The target is a DinB-like domain-containing protein from Comamonadaceae, and the sequence here may be just one domain of it. The binder is a helical minibinder of 66 residues.

Target sequence: MPDPQGGGGHHNARMTERATFGITALRYAGAHIVEAMMGLVDAAHARWDVLPAPTRVNEVVDHLVEGDTVITLFPDEDGGWAPGPEVKVDVLAEGVETLALAEESPGRRLHDLPRF

Starting binder: QAIRERLQSPAFQRRVQANRGDLQRAAEIFREAGSDEETLRALREEGGFSPETLASYERALRRRMQ

Predicted starting complex, target first:
């Protein structure tokens, strides 16, 4: 069972739960994702702790590398949000880090999120 | 995971919907503005956001500029 390295103490003490972020939209430059509308979710209280706002892809990657959970949220017909697959880091052939989904299904792919 | 199930709950959906209008207006402003300057102007003038919500978006935009 892996132990966290002791070097993780550089940050302030975290809450007892892992942070969960939600992505509601993507911005592209050409074929590449460059930003996400990402907010901090308080799932225990069913609200946004931080409303979705433009976040650079490298910052999303940093959160994923640090062990935070990032999910997708797709708009539904009733004006709410449908939780989608979790986001993971993917590496392109050039070594560029980008976003991918842990699982994909029709209508629930990254490219199916709204653009901004 | 248990987080995914909580996010699908009817209670979560109802409460998140209270923010849906603000989120949609902000996303449209961020999509439509051609420059960061125009985005700031539109957030202030067209969004109808509370001061706290506006400050949150302005902070996010300024952070992006770095």
């Amino acid at each position: 069972m892996p132990d966290p390295q002791g070097g993780g103490g550089h940050h302030n003490a975290r809450m007892t739960e892992r942070a969960t972020f939600g992505i509601t939209a993507l911005r592209y430059a050409g074929a590449h994702i460059v930003e996400a509308m990402m907010g901090l979710v308080d799932a225990a209280h069913a609200r946004w702790d931080v409303l979705p706002a433009p976040t650079r892809v490298n910052e999303v990657v940093d959160h994923l590398v640090e062990g935070d959970t990032v999910i997708t949220l797709f708009p539904d017909e009733d004006g709410g949000w449908a939780p989608g697959p979790e986001v993971k880091v993917d590496v392109l052939a050039e070594g560029v880090e980008t976003l991918a989904l842990a699982e994909e299904s029709p209508g629930r792919r990254l490219h199916d999120l709204p653009r901004f | 995971q248990a987080i995914r199930e909580r996010l699908q709950s009817p209670a979560f959906q109802r409460r998140v919907q209270a923010n849906r209008g603000d989120l949609q207006r902000a996303a449209e402003i961020f999509r439509e503005a051609g420059s960061d300057e125009e985005t700031l102007r539109a957030l202030r003038e067209e969004g109808g956001f509370s001061p706290e919500t506006l400050a949150s978006y302005e902070r996010a935009l300024r952070r992006r500029m770095q």

The site combines strands and loops. It offers hydrophobic side chains such as M37, V41, W48, L51, W81 and F116, alongside charged ones such as E35, R56 and E86. All structures and binding effects described here are computed, and none has been measured.

Each trial makes one or more replacements in the working design, the best binder so far. At first this is the starting binder, which the model cannot place on the target with confidence.

## Trial 1: R4V

Predicted affinity with R4V is essentially unaltered. The replacement swaps a long, charged side chain in the binder's first helix for a small, branched one. Valine only grazes the target's P83, which seems too little to matter, and it is not kept.

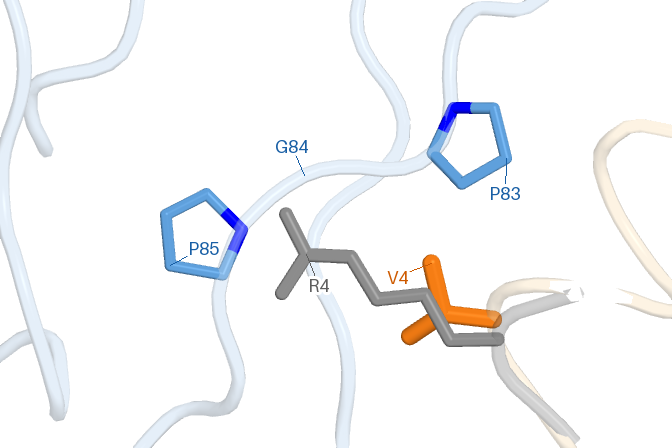
R4V near target P83, G84 and P85, with the old side chain in gray, the new one in orange and target residues in blue. Here and below, any dashes link polar atoms that lie close in one sampled model; only those that persist from model to model count as bonds in the text.

## Trial 2: Q8Y

Following Q8Y, the complex shows about the same predicted binding. Tyrosine adds an aromatic ring to the first helix, but the binder has no reliable placement before or after, so there are no contacts to interpret. Q8 stays.

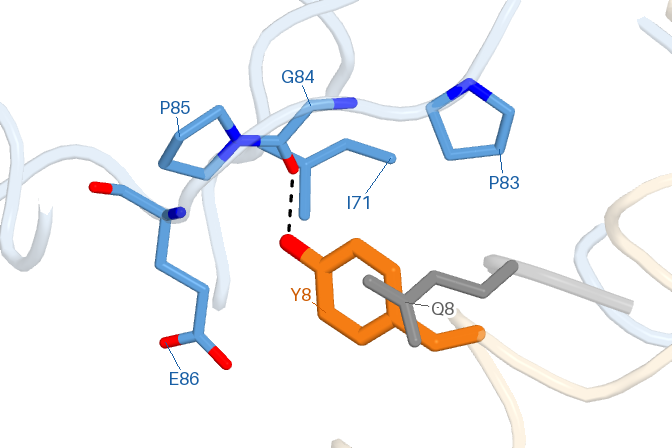
Q8Y near target I71 and P83 to E86, with the old binder laid onto the new pose.

## Trial 3: Y57I

With Y57I, the binder's modelled hold on the target loosens. The fifth helix loses a ring and a hydroxyl group, but neither version settles into a dependable pose, so contacts cannot explain the decline. The working design keeps Y57.

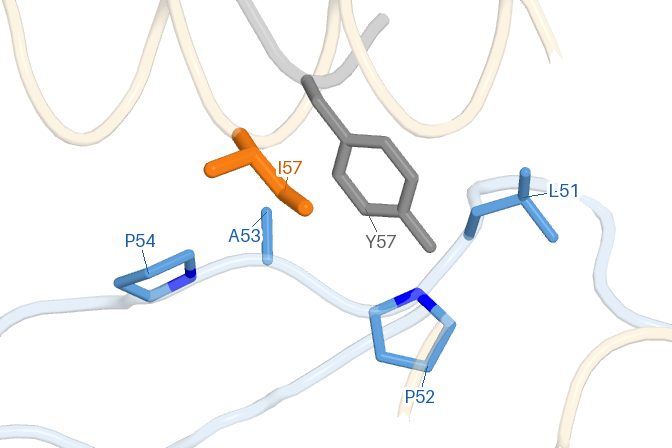
Y57I near target L51, P52, A53 and P54.

## Trial 4: Q13W

For the binder carrying Q13W, predicted association is strongly favored over the working design. A well-defined pose appears, with the new tryptophan in the second helix nestled against the target's V41, W48, I71, L73 and P83.

Glutamine is polar and flexible, whereas tryptophan offers a broad, rigid ring system that can cover these nonpolar side chains together. It probably supplies the anchor the binder has been missing. Q13W joins the working design.

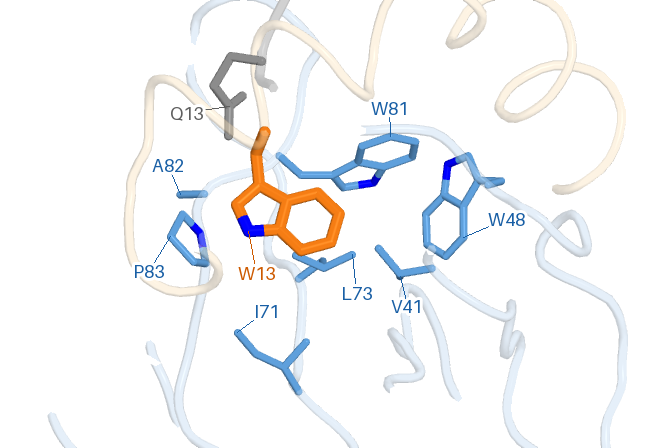
Q13W among target V41, W48, I71, L73, W81 and P83.

## Trial 5: R4A

R4A leaves the predicted hold about as it was. In the working design, binder R4 forms a salt bridge with target E86. Alanine makes no lasting contact, and the hydrogen bond from binder Q8 to the target's G84 backbone also disappears. Neither interaction seems essential, perhaps because water competes well for such polar groups. R4 remains.

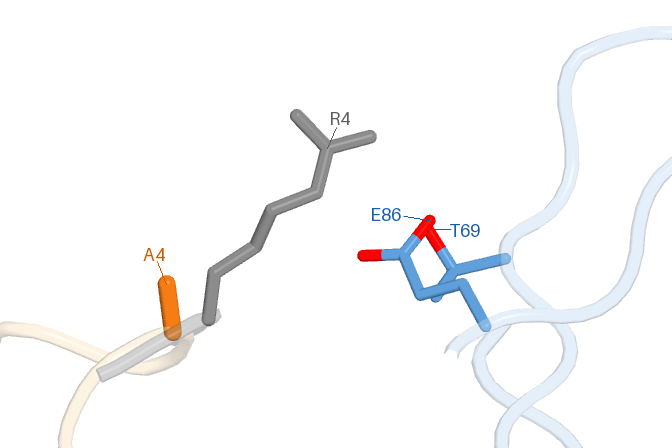
R4A near target T69 and E86.

## Trial 6: F12V and W13P

In terms of predicted binding, F12V with W13P is a large step backward. Binder F12 had rested on target V41, A43 and A46, next to the hydrophobic patch covered by W13. With both rings gone, the model can no longer place the binder reliably.

Valine covers less surface than phenylalanine, and proline can disrupt a helix because it lacks a backbone NH. The damage cannot be divided between the replacements, and both are discarded.

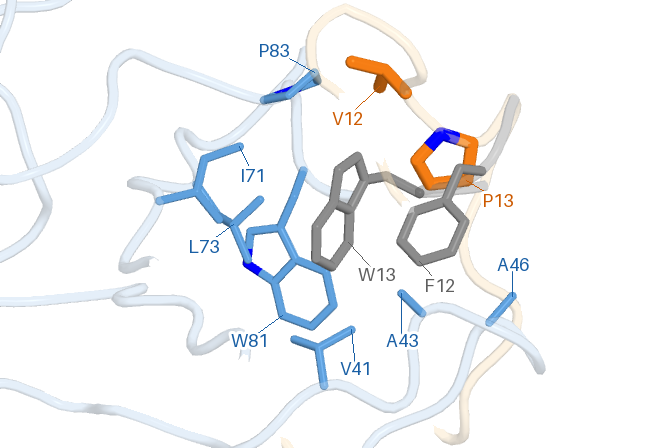
F12V and W13P near target V41, A43, A46, L73 and P83, with the variant laid onto the earlier design's pose.

## Trial 7: L23S

Predicted affinity with L23S is compromised. Leucine, in the binder's third helix, lies against target W48, L51, P52 and W81, while serine reaches only L51. The pose shifts, with binder N19 gaining a hydrogen bond to the target's A46 backbone and binder R64 losing its backbone hydrogen bond to target R56. A small polar side chain probably leaves this hydrophobic spot underfilled, and L23 stays.

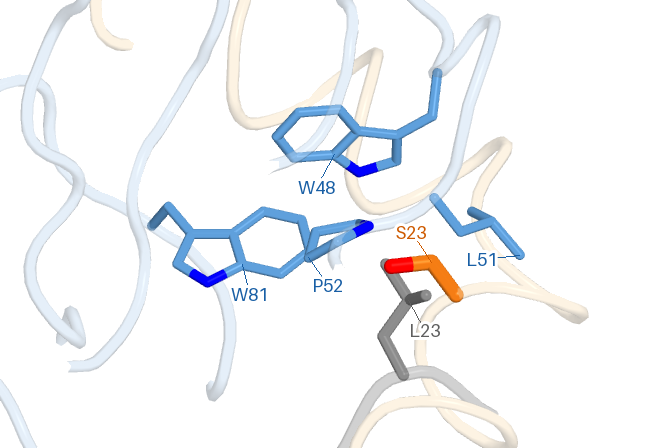
L23S among target W48, L51, P52 and W81.

## Trial 8: R64W

Following R64W, the complex shows severely impaired binding in the model. Arginine in the fifth helix had formed a salt bridge with target E35, leaned on P54 and R56, and made a backbone hydrogen bond to R56. With tryptophan, the pose becomes uncertain.

The neutral ring removes a like-charge encounter with target R56, but it cannot pair with E35, and that pairing may matter more. R64 is retained.

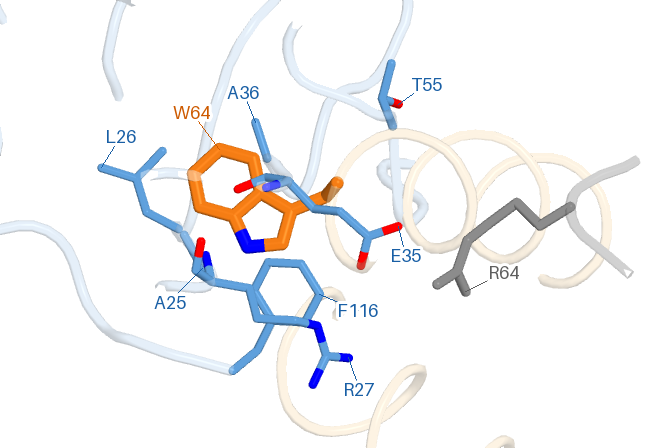
R64W near target R27, E35, T55 and F116, with the variant laid onto the earlier design's pose.

## Trial 9: L23K

With L23K, the predicted hold loosens. Like serine, lysine keeps contact with target L51 but gives up W48, P52 and W81. Binder Q8 also loses its hydrogen bond to the target's G84 backbone. Lysine has plenty of reach, so the two results together suggest that this spot needs nonpolar bulk. Leucine stays.

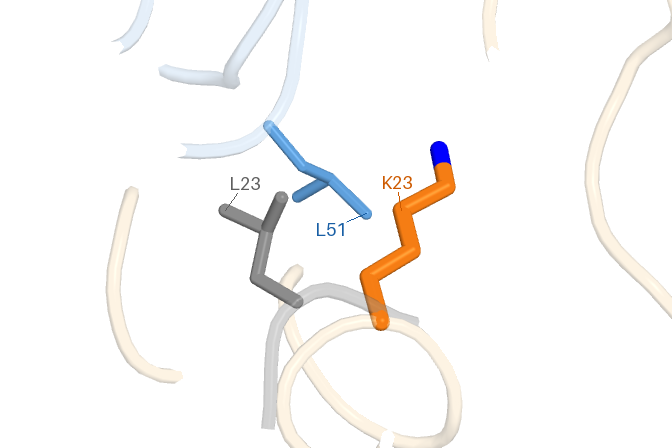
L23K beside target L51, with the old binder laid onto the new pose.

## Trial 10: N19H

For the binder carrying N19H, predicted association is favored over the working design. Asparagine, in the loop before the third helix, has no persistent contact with the target. Histidine settles against target L51, and its flat ring plausibly covers some of that leucine while remaining polar enough to face water. N19H is carried forward.

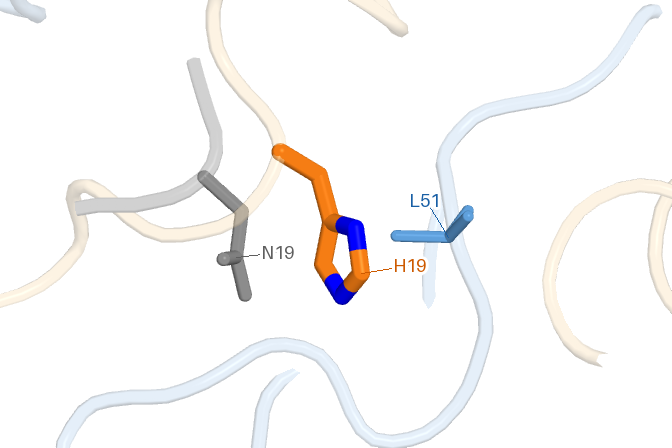
N19H beside target L51.

## Trial 11: A60S

A60S leaves the modelled hold tighter. Alanine in the fifth helix only brushes target A53, and serine brushes both V50 and A53. The clearer change is a helical turn away, where binder S56 now rests on target L51 and hydrogen bonds to its backbone. Meanwhile, binder R20 loses contact with target G80.

The benefit may be indirect, arising from how the helix sits, since S60 itself hardly engages the target. A60S enters the working design.

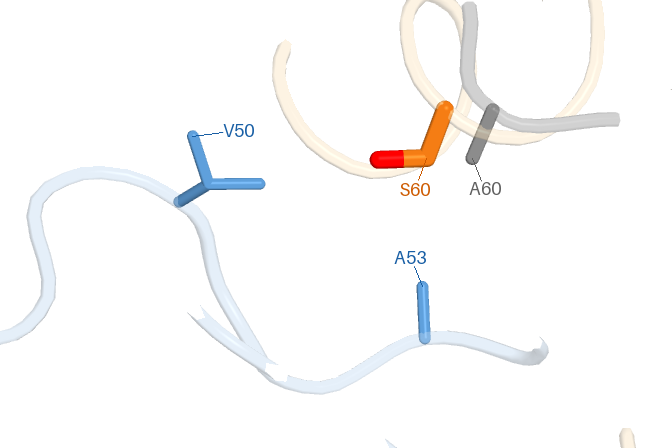
A60S near target V50 and A53.

## Trial 12: L23W and F30Y

In terms of predicted binding, L23W with F30Y is a major setback. Tryptophan keeps leucine's contacts with target P52 and W81 and adds T24 and W48, but loses L51. Tyrosine preserves phenylalanine's packing against target M37 and P54 and its backbone hydrogen bond to target R27. Elsewhere, binder Y57 gains contact with target A53 and a hydrogen bond to the P52 backbone, while binder R20 loses its bond to the D78 backbone.

These contacts do not explain so large a drop. Tryptophan may be too bulky, or the added hydroxyl poorly placed, but neither is tested alone. Both are dropped.

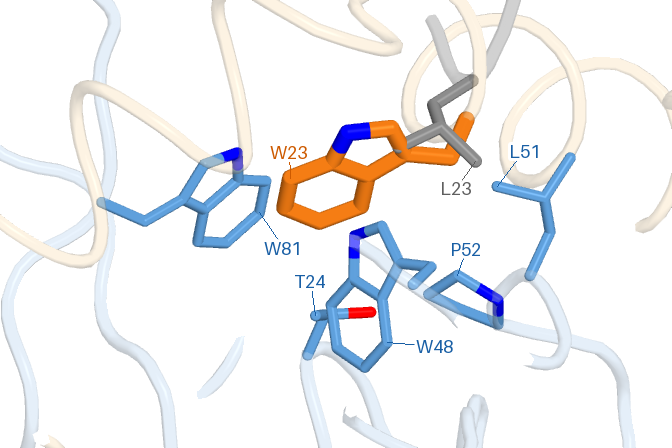
L23W among target T24, W48, L51, P52 and W81.

## Trial 13: R31F and R64G

Predicted affinity with R31F and R64G is badly compromised. Phenylalanine in the third helix lies against target F116, as arginine did. Glycine at 64, however, loses the salt bridge with target E35 and the contacts with P54 and R56. Binder S56 also stops packing against target L51, while binder Y57 picks up A53.

Given the R64W result, losing R64 is the likelier cause, although R31F may contribute. Both arginines stay.

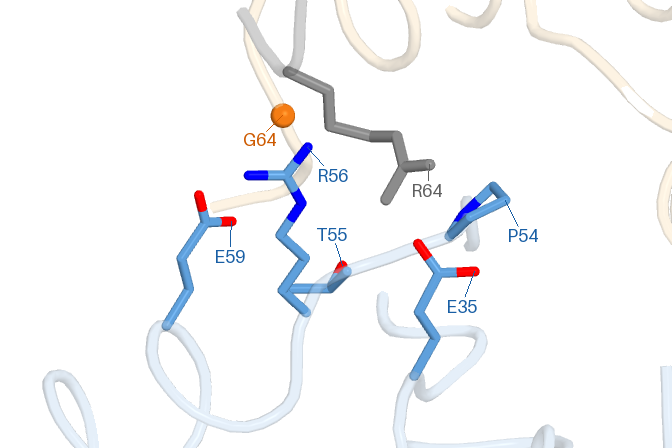
R64G near target E35, P54, T55, R56 and E59.

## Trial 14: V16L and R20A

Following V16L and R20A, the complex shows impaired predicted binding. Valine, in a binder loop, touches target A46, R47 and W48, whereas leucine misses A46. Alanine at 20 sits against target G80 and W81, giving up arginine's contact with G79 and its hydrogen bond to the D78 backbone.

The losses spread, as binder W13 parts from target W48, H19 from L51, and Q8 from the G84 backbone. Either replacement could be unsettling the fit, and neither is kept.

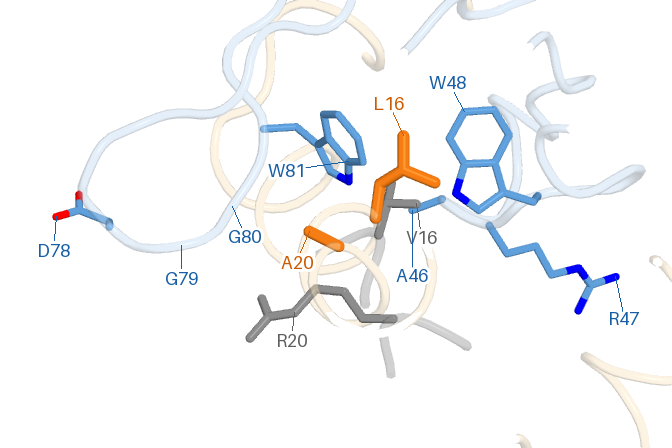
V16L and R20A near target A46 to W48 and D78 to W81.

## Trial 15: Y57L

With Y57L, the predicted hold loosens sharply. Tyrosine rests against target L51, while leucine merely skims P52 and A53. Isoleucine also fared worse here, before the binder had a settled pose. Together they suggest that being hydrophobic is not enough, and that tyrosine's ring, reach or hydroxyl matters. Y57 stays.

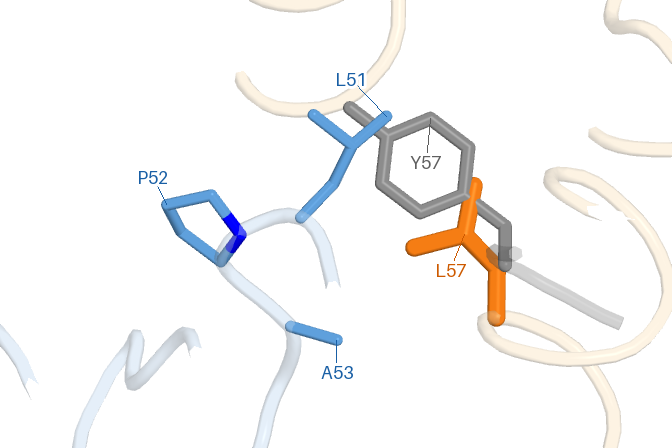
Y57L near target L51, P52 and A53.

## Trial 16: R4M and A27L

For the binder carrying R4M and A27L, predicted association is favored over the working design. Methionine trades the salt bridge with target E86 for simple packing against it. In the third helix, where alanine had no stable contact, leucine reaches target M37 and F116. Binder R31 also gains a hydrogen bond to the target's R115 backbone.

Since earlier replacements at position 4 changed little, the new hydrophobic packing at 27 is the more plausible source of the gain, though it is not tested alone. Both are kept.

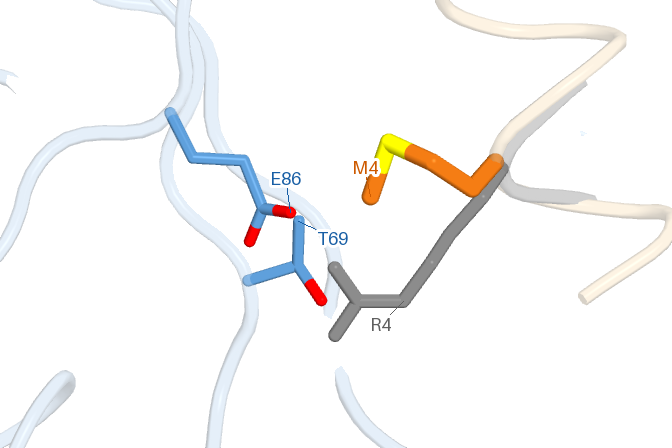
R4M near target T69 and E86.

## What this target wants

The best design carries R4M, Q13W, N19H, A27L and A60S. It is predicted to bind far better than the starting binder, with a confidently modelled interface.

Final binder: QAIMERLQSPAFWRRVQAHRGDLQRALEIFREAGSDEETLRALREEGGFSPETLASYERSLRRRMQ

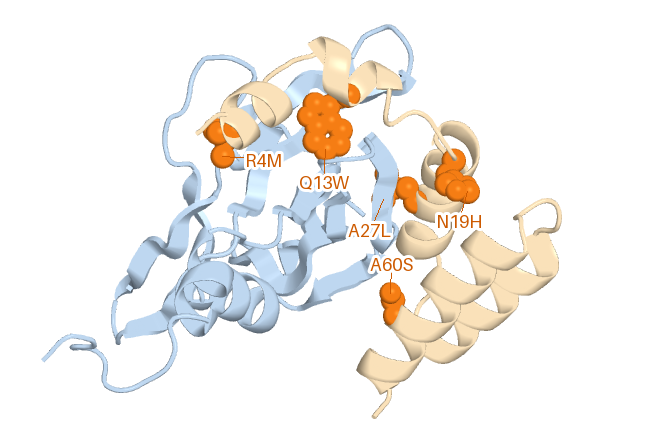
The whole final complex, with the target in pale blue, the binder in pale orange and side chains that differ from the start as orange spheres.

Above all, the predictions favor a large aromatic anchor at binder position 13, where tryptophan covers target V41, W48, L73, W81 and P83, with F12 and V16 packing alongside. They also favor leucine at 23, against target W48, L51, P52 and W81, and tyrosine at 57, against L51. Binder L27, F30 and R31 extend the interface over target M37, P54 and F116, though none is tested individually.

Among polar residues, the clearest preference is for arginine at binder position 64, opposite target E35. Binder R6, Q8, R20, R31 and S56 add hydrogen bonds to the target's backbone. Histidine at 19 and serine at 60 each improve predicted binding, although neither is a steady contact in the final model, and position 4 appears tolerant.

The predictions argue against serine or lysine at 23, leucine or isoleucine at 57, and giving up R64 or the aromatic pair at 12 and 13. Enlarging L23 and F30 together also fares badly, as does pairing V16L with R20A. Extra bulk is favored selectively, where a side chain can reach hydrophobic target surface that the binder has yet to cover.